A binder for prephenate dehydrogenase from Paraferrimonas faces a problem of mixed chemistry. The site is mostly helical, and its hydrocarbon side chains lie among small polar groups, amides and charges. Covering the hydrocarbon releases water favorably, but burying a polar group without a partner carries a cost. All structures and binding outcomes here are computed, with none measured in the laboratory.

The target sequence, possibly one domain of the enzyme, is: MATDTVLAQIRASLQTAYRQVHDADKTLEQLGQKGHANFGKIFKADQGFTAESNRFMPYLEEVVSDYDKLAASEQLDPEQLKPLVSKLGLLLNTLAQFKQQLSGAQKSQS

The starting minibinder is: SKSAEEIIEAAEEMIEKIESSDSPFSEEVRKLMVAILLLLISQLKSSSGKKKKKIAKLAIKIVKIFKKLAKIFKKQN

Predicted structure:
Amino acid sequence: MATDTVLAQIRASLQTAYRQVHDADKTLEQLGQKGHANFGKIFKADQGFTAESNRFMPYLEEVVSDYDKLAASEQLDPEQLKPLVSKLGLLLNTLAQFKQQLSGAQKSQS
Amino acid sequence: SKSAEEIIEAAEEMIEKIESSDSPFSEEVRKLMVAILLLLISQLKSSSGKKKKKIAKLAIKIVKIFKKLAKIFKKQN
């Protein structure tokens, strides 16, 4: 069924995002323990997220909740899909930028 | 209302924009967006009747969402 295939693709992307969030939040925690700068909210209030956090995981949890609502429907509801894709895209893009900057710093240190 | 062929063309144009060298999206985001659009195109080509109309409505909304995201992410670049 076409809906099942789309849901499976979203779930795969959430799994990728989870790994990146885990690594990113671990790095943020380590920086905080070393007394480096406190991080503000990762996303602004007008970017579609309800969560407000200086860590990535609460934002990913919000997208997972959107996915659960979408997956509970018998049909692929466009009004549920819209906020899910928008937030996931923003989250993944921001994680990619963070990872790129962090990887450059790590290579330079080794 | 738009025909399925018009919607497929719009989706294919969006894929080209997402995969272009000046795309504002990361590799993982591009893979997800393109996978969704390709699945919708495939289903439009293989479906008929009420199912095709439902998929067409979804595809229009997804293409609009992706266009908005591209504009937003380009401003942040």
């Amino acid at each position: 069924m076409a809906t099942d295939t789309v849901l499976a693709q979203i779930r795969a992307s959430l799994q990728t995002a989870y790994r990146q969030v885990h690594d990113a939040d671990k790095t943020l925690e380590q920086l905080g323990q070393k007394g480096h700068a406190n991080f503000g909210k990762i996303f602004k209030a007008d970017q579609g997220f309800t969560a407000e956090s200086n860590r990535f995981m609460p934002y990913l949890e919000e997208v997972v909740s959107d996915y659960d609502k979408l997956a509970a429907s018998e049909q692929l509801d466009p009004e549920q899909l819209k906020p899910l894709v928008s937030k996931l895209g923003l989250l993944l893009n921001t994680l990619a930028q963070f990872k790129q900057q962090l990887s450059g710093a790590q290579k330079s240190q080794s | 209302s738009k025909s399925a062929e018009e919607i497929i063309e719009a989706a294919e144009e969006m894929i080209e924009k997402i995969e272009s060298s000046d795309s504002p999206f990361s590799e993982e985001v591009r893979k997800l967006m393109v996978a969704i659009l390709l699945l919708l195109i495939s289903q439009l080509k293989s479906s008929s009747g009420k199912k095709k109309k439902k998929i067409a409505k979804l595809a229009i909304k997804i293409v609009k969402i992706f266009k908005k995201l591209a504009k937003i992410f380009k401003k942040q670049n």

Each design makes one or more swaps in the baseline, the best binder so far, and is compared with it.

## Design 1: Lys61 to Ile

In a word, the prediction for Lys61 to Ile is worse. In the binder's third helix, Lys61 rests against the target's Pro78 and forms a salt bridge with its Glu79. Isoleucine offers hydrocarbon but no charge, so losing the ion pair may explain the decline. The variant cannot be placed reliably on the target, and the baseline stands.

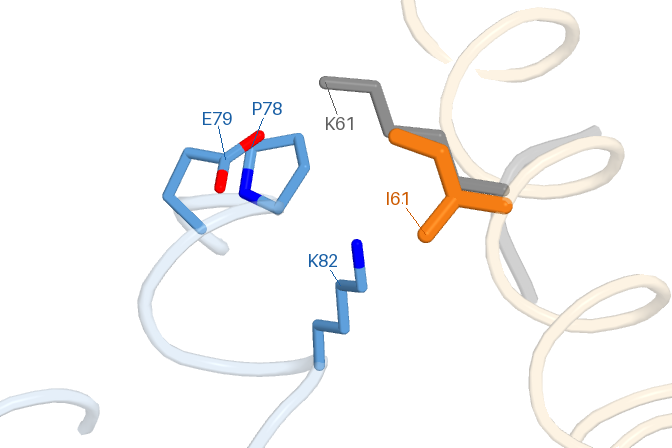
Lys61 to Ile near the target's Pro78, Glu79 and Lys82, with the old side chain gray, the new one orange and target residues blue. In every panel, a dashed line is a polar contact in that particular model; some don't hold up in repeat predictions, and the text doesn't count them.

## Design 2: Pro24 to Tyr, Glu28 to Asn, Val29 to Asn, Lys51 to Leu

These swaps severely compromise predicted affinity. The binder's loop residue Pro24 grazes the target's Asn93. In the second helix, Glu28 lies against the target's Thr16 and Leu92, and Val29 against Leu92 and Asn93. Lys51, in the third, meets the target's Met1. Two short amides may cover Leu92 poorly, but no swap is isolated and no dependable pose emerges. None is kept.

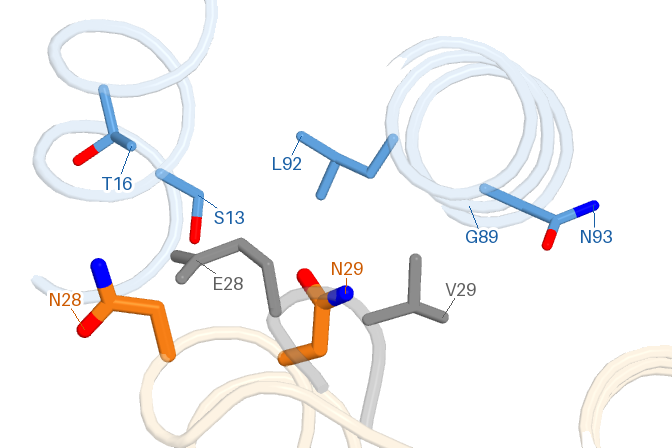
Val29 to Asn and Glu28 to Asn, with the target's Ser13, Thr16, Gly89, Leu92 and Asn93.

## Design 3: Glu28 to Asn

Predicted binding deteriorates after Glu28 to Asn alone, though less than with the preceding group. Asparagine is uncharged and one methylene shorter, so it may fail to reach the target's Thr16 and Leu92. Its actual contacts are uncertain, and Glu28 stays.

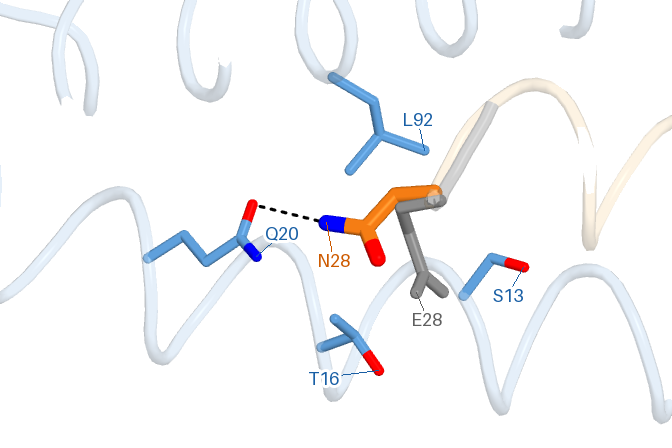
Glu28 to Asn beside the target's Ser13, Thr16, Gln20 and Leu92.

## Design 4: Phe73 to Ile

Phe73 to Ile comes out worse in the prediction. Near the end of the binder's third helix, the ring covers the target's Gly89, Leu90 and Asn93. Glycine leaves a shallow surface that isoleucine, branched close to its backbone, may fit awkwardly. With no trustworthy pose, this remains an inference. The swap is dropped.

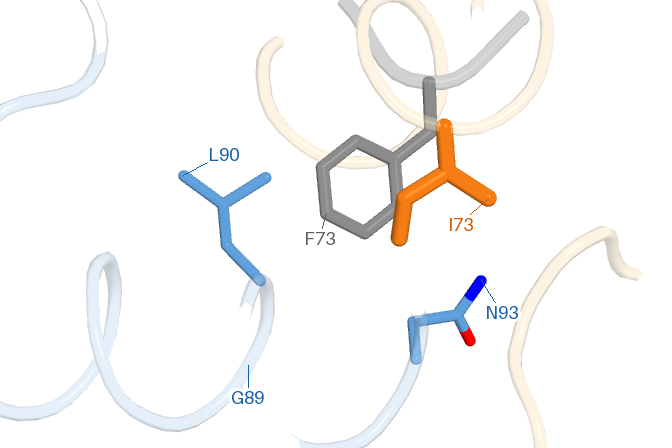
Phe73 to Ile with the target's Gly89, Leu90 and Asn93.

## Design 5: Phe66 to Leu

The Phe66 to Leu swap lowers computed affinity. This third-helix ring sits on the target's Val85. Leucine is also hydrophobic but smaller, and might leave a gap over the valine, although the variant's placement is unresolved. Phe66 remains.

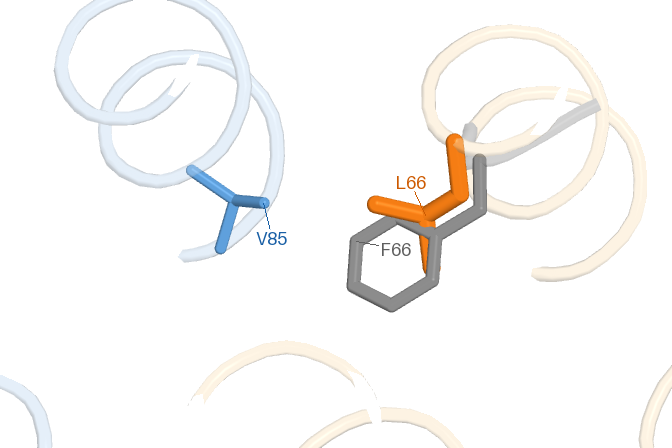
Phe66 to Leu opposite the target's Val85.

## Design 6: Leu32 to Val, Gln43 to Asn, Leu69 to Arg, Phe73 to Ile

Modelled binding falls sharply after these swaps. In the binder's second helix, Leu32 contacts the target's Ser13 and Leu88, while Gln43 hydrogen-bonds to the backbone of its Ala2. Both replacements shorten the reach. Arginine adds a bulky charge where Leu69, in the third helix, meets the target's Ser86. Only Phe73 to Ile has been shown unfavorable alone, and no clear pose apportions the remaining loss. All are discarded.

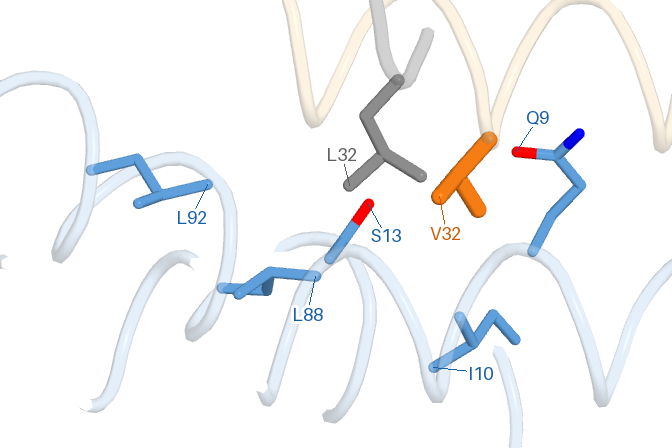
Leu32 to Val among the target's Gln9, Ile10, Ser13, Leu88 and Leu92.

## Design 7: Lys51 to Ile

For Lys51 to Ile, the computed verdict is worse. The binder's lysine touches Met1 at the target's amino terminus. A hydrophobic partner seems natural for methionine, but a mobile chain end may offer little lasting burial. The new arrangement is uncertain, and the baseline holds.

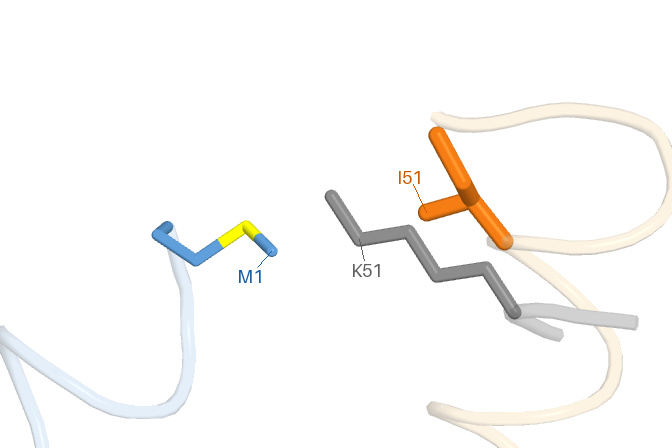
Lys51 to Ile next to the target's Met1.

## Design 8: Phe25 to Tyr

The Phe25 to Tyr swap reduces predicted affinity. This binder loop residue only brushes the target's Asn93, and tyrosine adds just a hydroxyl. No firm pose results, and so slight a contact does not explain the loss. Phe25 is retained.

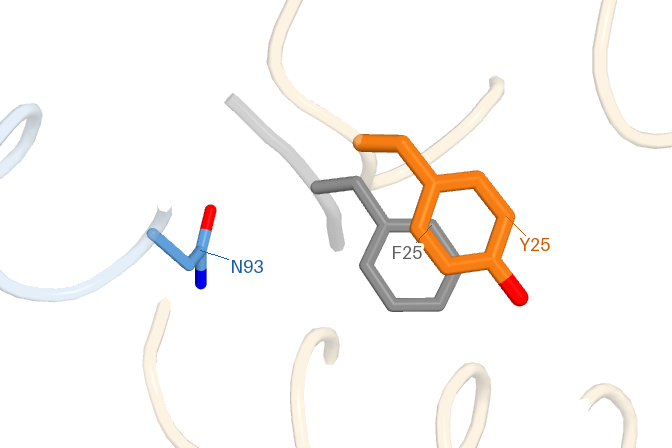
Phe25 to Tyr near the target's Asn93.

## Design 9: Lys51 to Phe

Binding is predicted to weaken after Lys51 to Phe. An aromatic ring can pair well with methionine, yet no stable placement against the target's Met1 appears. Since isoleucine also loses here, lysine's charge or flexibility may matter more than added hydrophobic surface. Lys51 stays.

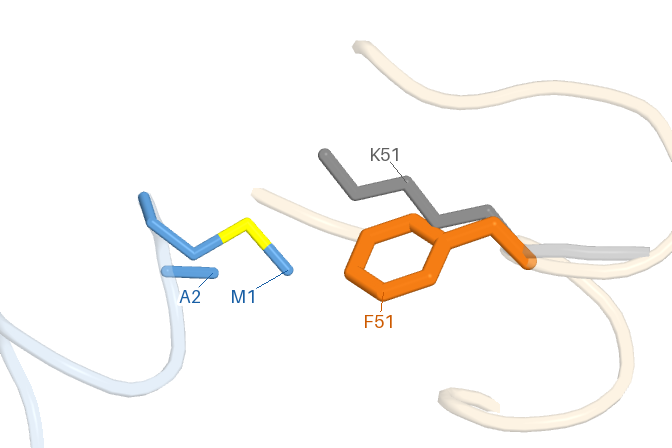
Lys51 to Phe, with the variant laid onto the baseline's pose near the target's Met1 and Ala2.

## Design 10: Lys54 to Ser, Ile65 to Gln, Leu69 to Thr, Phe73 to Tyr

The prediction for this set is far worse. All lie in the binder's third helix. Lys54 skims the target's Gln75, Ile65 leans on its Lys82, Leu69 on Ser86, and Phe73 on the Gly89 patch. Serine and threonine support helices relatively poorly, and the set removes hydrocarbon from the contact face. Either could matter, but the pose is undetermined and the swaps cannot be separated. The set is rejected.

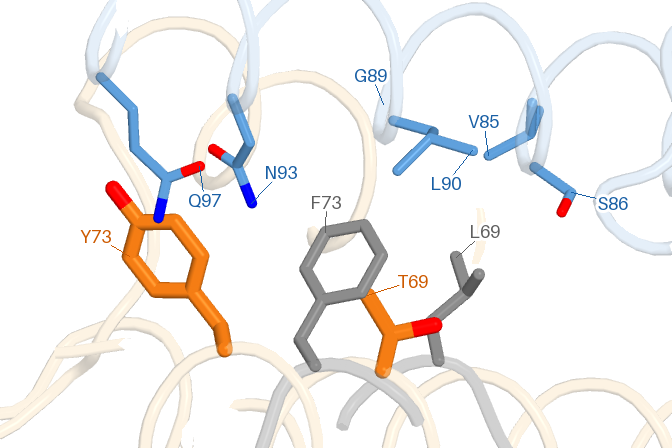
Phe73 to Tyr and Leu69 to Thr, with the target's Val85, Ser86, Gly89, Leu90, Asn93 and Gln97.

## Design 11: Gln43 to Ala

The Gln43 to Ala swap compromises expected affinity. The binder's glutamine touches the target's Ala2 and hydrogen-bonds to its backbone. A methyl group cannot make that bond, which plausibly accounts for the loss, though the variant settles into no convincing pose. Gln43 is kept.

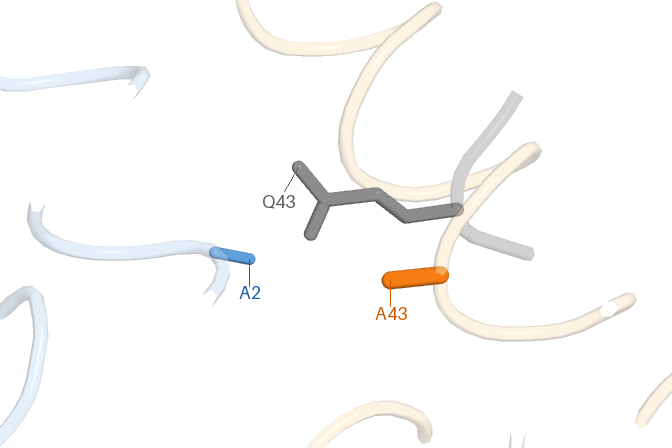
Gln43 to Ala beside the target's Ala2.

## Design 12: Phe73 to His

Computed binding declines after Phe73 to His. Histidine preserves a flat ring but is more polar, and may be costlier to bury against the target's Gly89 and Leu90. Its position is uncertain. Together with the isoleucine result, this suggests that both shape and polarity count here. The baseline is unchanged.

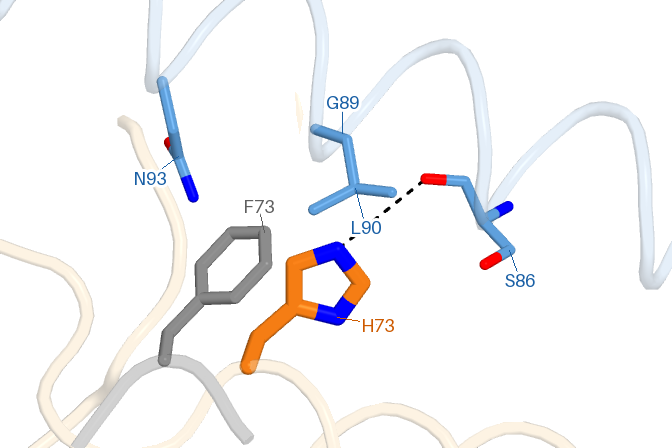
Phe73 to His with the target's Ser86, Gly89, Leu90 and Asn93.

## Design 13: Ile62 to Phe

Ile62 to Phe is, by prediction, a change for the worse. In the binder's third helix, Ile62 fits against the target's Leu81. A larger, rigid ring may crowd this contact, although there is no reliable pose to show a clash. Ile62 remains.

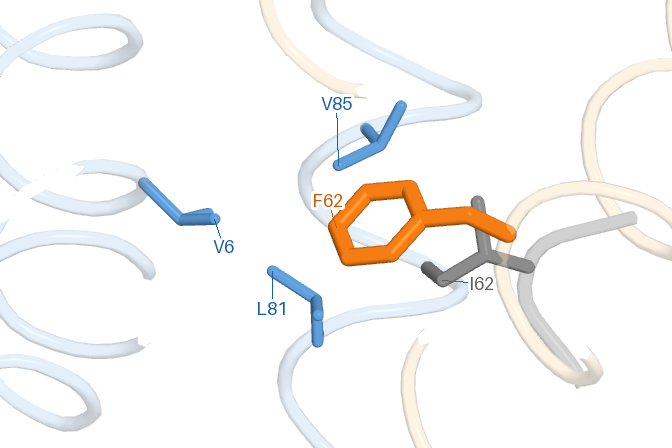
Ile62 to Phe near the target's Val6, Leu81 and Val85.

## Design 14: Leu32 to Asp

The Leu32 to Asp swap greatly reduces modelled affinity. The binder's leucine lies between the target's Ser13 and Leu88. Aspartate would remove hydrophobic packing and press a carboxylate toward hydrocarbon, probably at a high cost in lost hydration. No credible pose survives, and Leu32 stays.

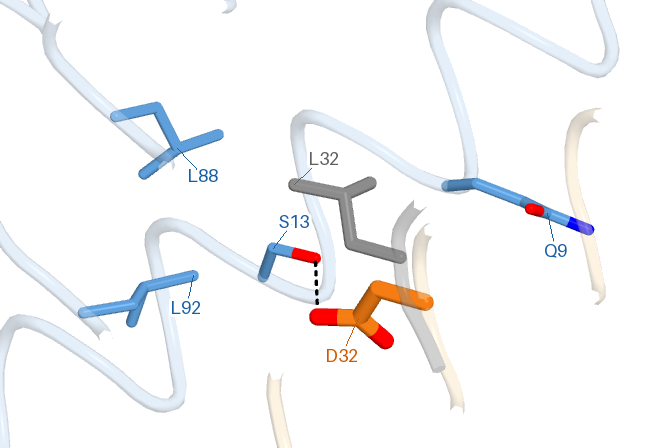
Leu32 to Asp among the target's Gln9, Ser13, Leu88 and Leu92.

## Design 15: Leu32 to Pro, Lys51 to Ile, Lys61 to Ala, Phe73 to Met

Predicted binding deteriorates steeply after these swaps. Proline lacks a backbone NH and may distort the binder's second helix opposite the target's Leu88. Alanine cannot pair with the target's Glu79, methionine replaces the ring over its Gly89, and Lys51 to Ile already loses alone. The complex is too uncertain to assign blame, and nothing carries forward.

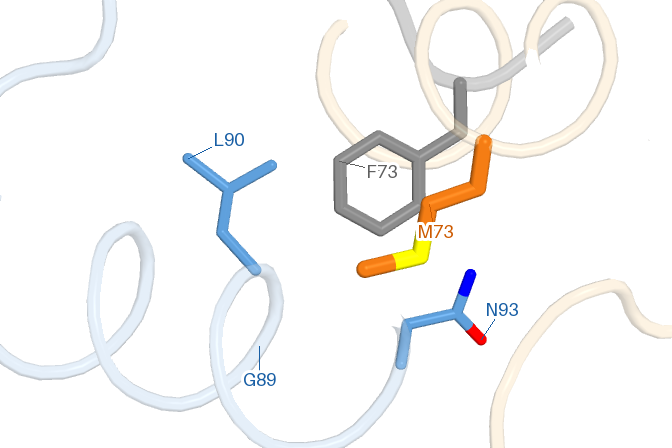
Phe73 to Met with the target's Gly89, Leu90 and Asn93.

## Design 16: Ile72 to Glu

The prediction for Ile72 to Glu is far better. Neither side chain at this third-helix position makes steady contact with the target. Elsewhere, the binder's Pro24 gains a backbone hydrogen bond to the target's Asn93, and Glu28 gains a hydrogen bond to its Ser13. Glutamate might steady this lysine-rich helix or remove a competing hydrophobic patch, but direct contacts do not explain the effect. This design becomes the baseline.

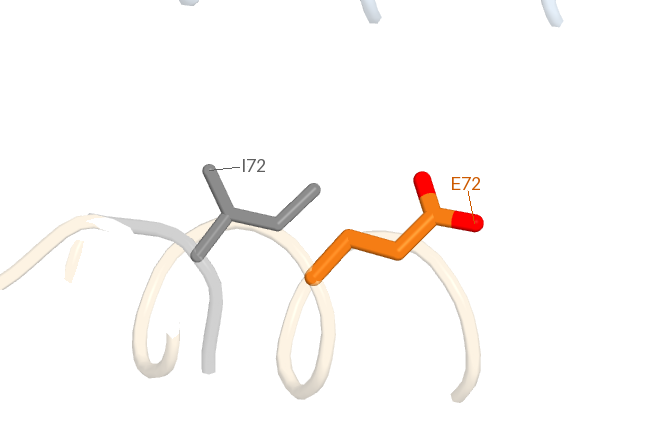
Ile72 to Glu, with no target residue close enough to be drawn.

## Design 17: Leu39 to Trp

The Leu39 to Trp swap strongly boosts predicted affinity. In the current baseline, this second-helix leucine touches the target's Ala2 and Val6. Tryptophan keeps both contacts, extends to the target's Thr3 and hydrogen-bonds to the Ala2 backbone. The indole probably suits this end of the site because it combines a broad nonpolar face with an NH donor. Trp39 joins Glu72 in the baseline.

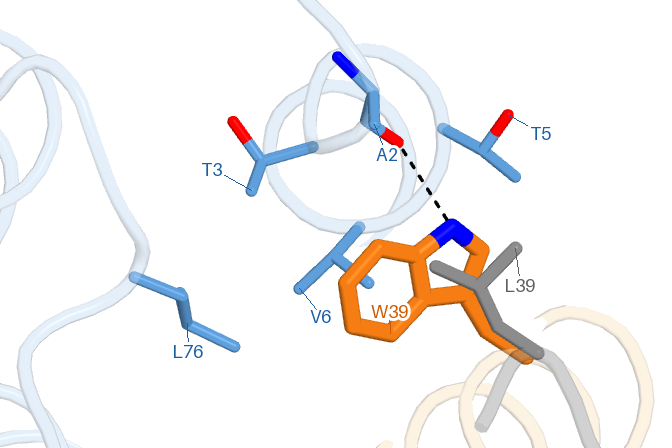
Leu39 to Trp with the target's Ala2, Thr3, Thr5, Val6 and Leu76.

## Design 18: Val29 to Ala, Met33 to Phe, Leu69 to Gln, Phe73 to Leu

Modelled binding improves after these swaps, and the binder shifts on the target. In its second helix, Val29 had touched the target's Leu88, whereas Ala29 meets Leu92. Met33 barely reached the target's Val85, whereas Phe33 covers both Val85 and Gly89.

In the third helix, Leu69 had rested on the target's Val85 and Ser86. Gln69 hydrogen-bonds to the side chain and backbone of Ser86 and lies against Leu90. Phe73 had covered the target's Ser86, Gly89 and Leu90, whereas Leu73 contacts Asn93 and Gln97.

Elsewhere, the binder's Ser26 gains a hydrogen bond to the target's Asn93, and Pro24 loses its own. The binder's Leu32 trades the target's Gln9 for Leu88, and Ile36 trades Val6 for Val85. Phe33 may free position 73 by taking over at Gly89, but no swap can be credited individually. All four are kept.

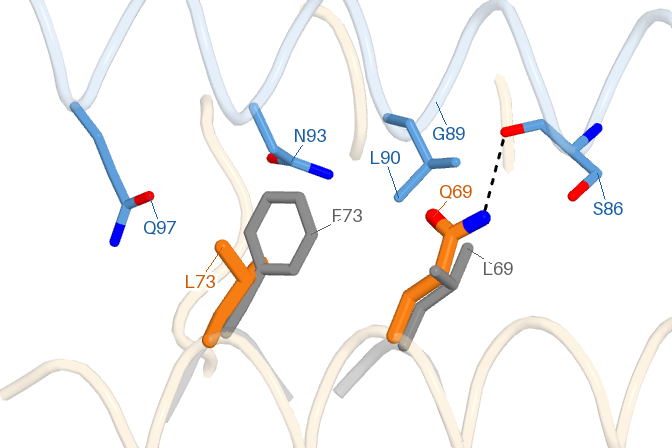
Leu69 to Gln and Phe73 to Leu, with the old binder laid onto the new pose beside the target's Ser86, Gly89, Leu90, Asn93 and Gln97.

## What the target wants

The best design carries Ala29, Phe33, Trp39, Gln69, Glu72 and Leu73. It has a confidently modelled interface and is predicted to bind far better than the starting binder.

Its sequence is: SKSAEEIIEAAEEMIEKIESSDSPFSEEARKLFVAILLWLISQLKSSSGKKKKKIAKLAIKIVKIFKKQAKELKKQN

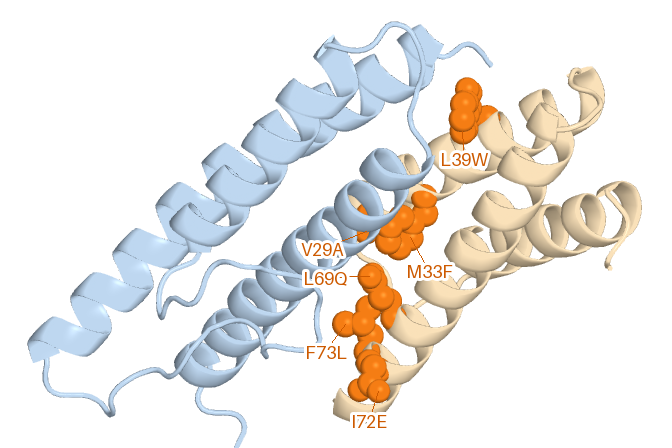
The whole final complex, with the target pale blue, the binder pale orange and side chains that differ from the start as orange spheres.

The predictions favor a hydrophobic center formed by the binder's second and third helices. Leu32 covers the target's Ile10 and Leu88, while Phe33, Ile36 and Phe66 gather around its Val85. Position 39 favors a large aromatic: in the final pose, tryptophan meets the target's Val6, Leu76 and Leu81, though its bond to Ala2 is no longer seen. The binder's Leu58, Ile62 and Ile65 lay aliphatic side chains along the target's Lys82.

Around this center, the predictions favor polar groups that reach a partner. The binder's Ser26 bonds to the target's Asn93, Glu28 to Gln9 and Ser13, Gln69 to Ser86, and Gln76 to Gln97. Glutamate is also preferred over isoleucine at binder position 72, outside the interface. Ala29, Phe33, Gln69 and Leu73 are supported only as a group.

The predictions argue most strongly against aspartate at binder position 32. They also disfavor shortening Glu28 or Gln43, shrinking Phe66, enlarging Ile62, adding a hydroxyl to Phe25, putting Ile or His at 73, and replacing Lys51 or Lys61 with hydrophobes. These cautions come from the starting binder, and may change with the pose, since the final interface no longer uses Gln43, Lys51 or the salt bridge from Lys61.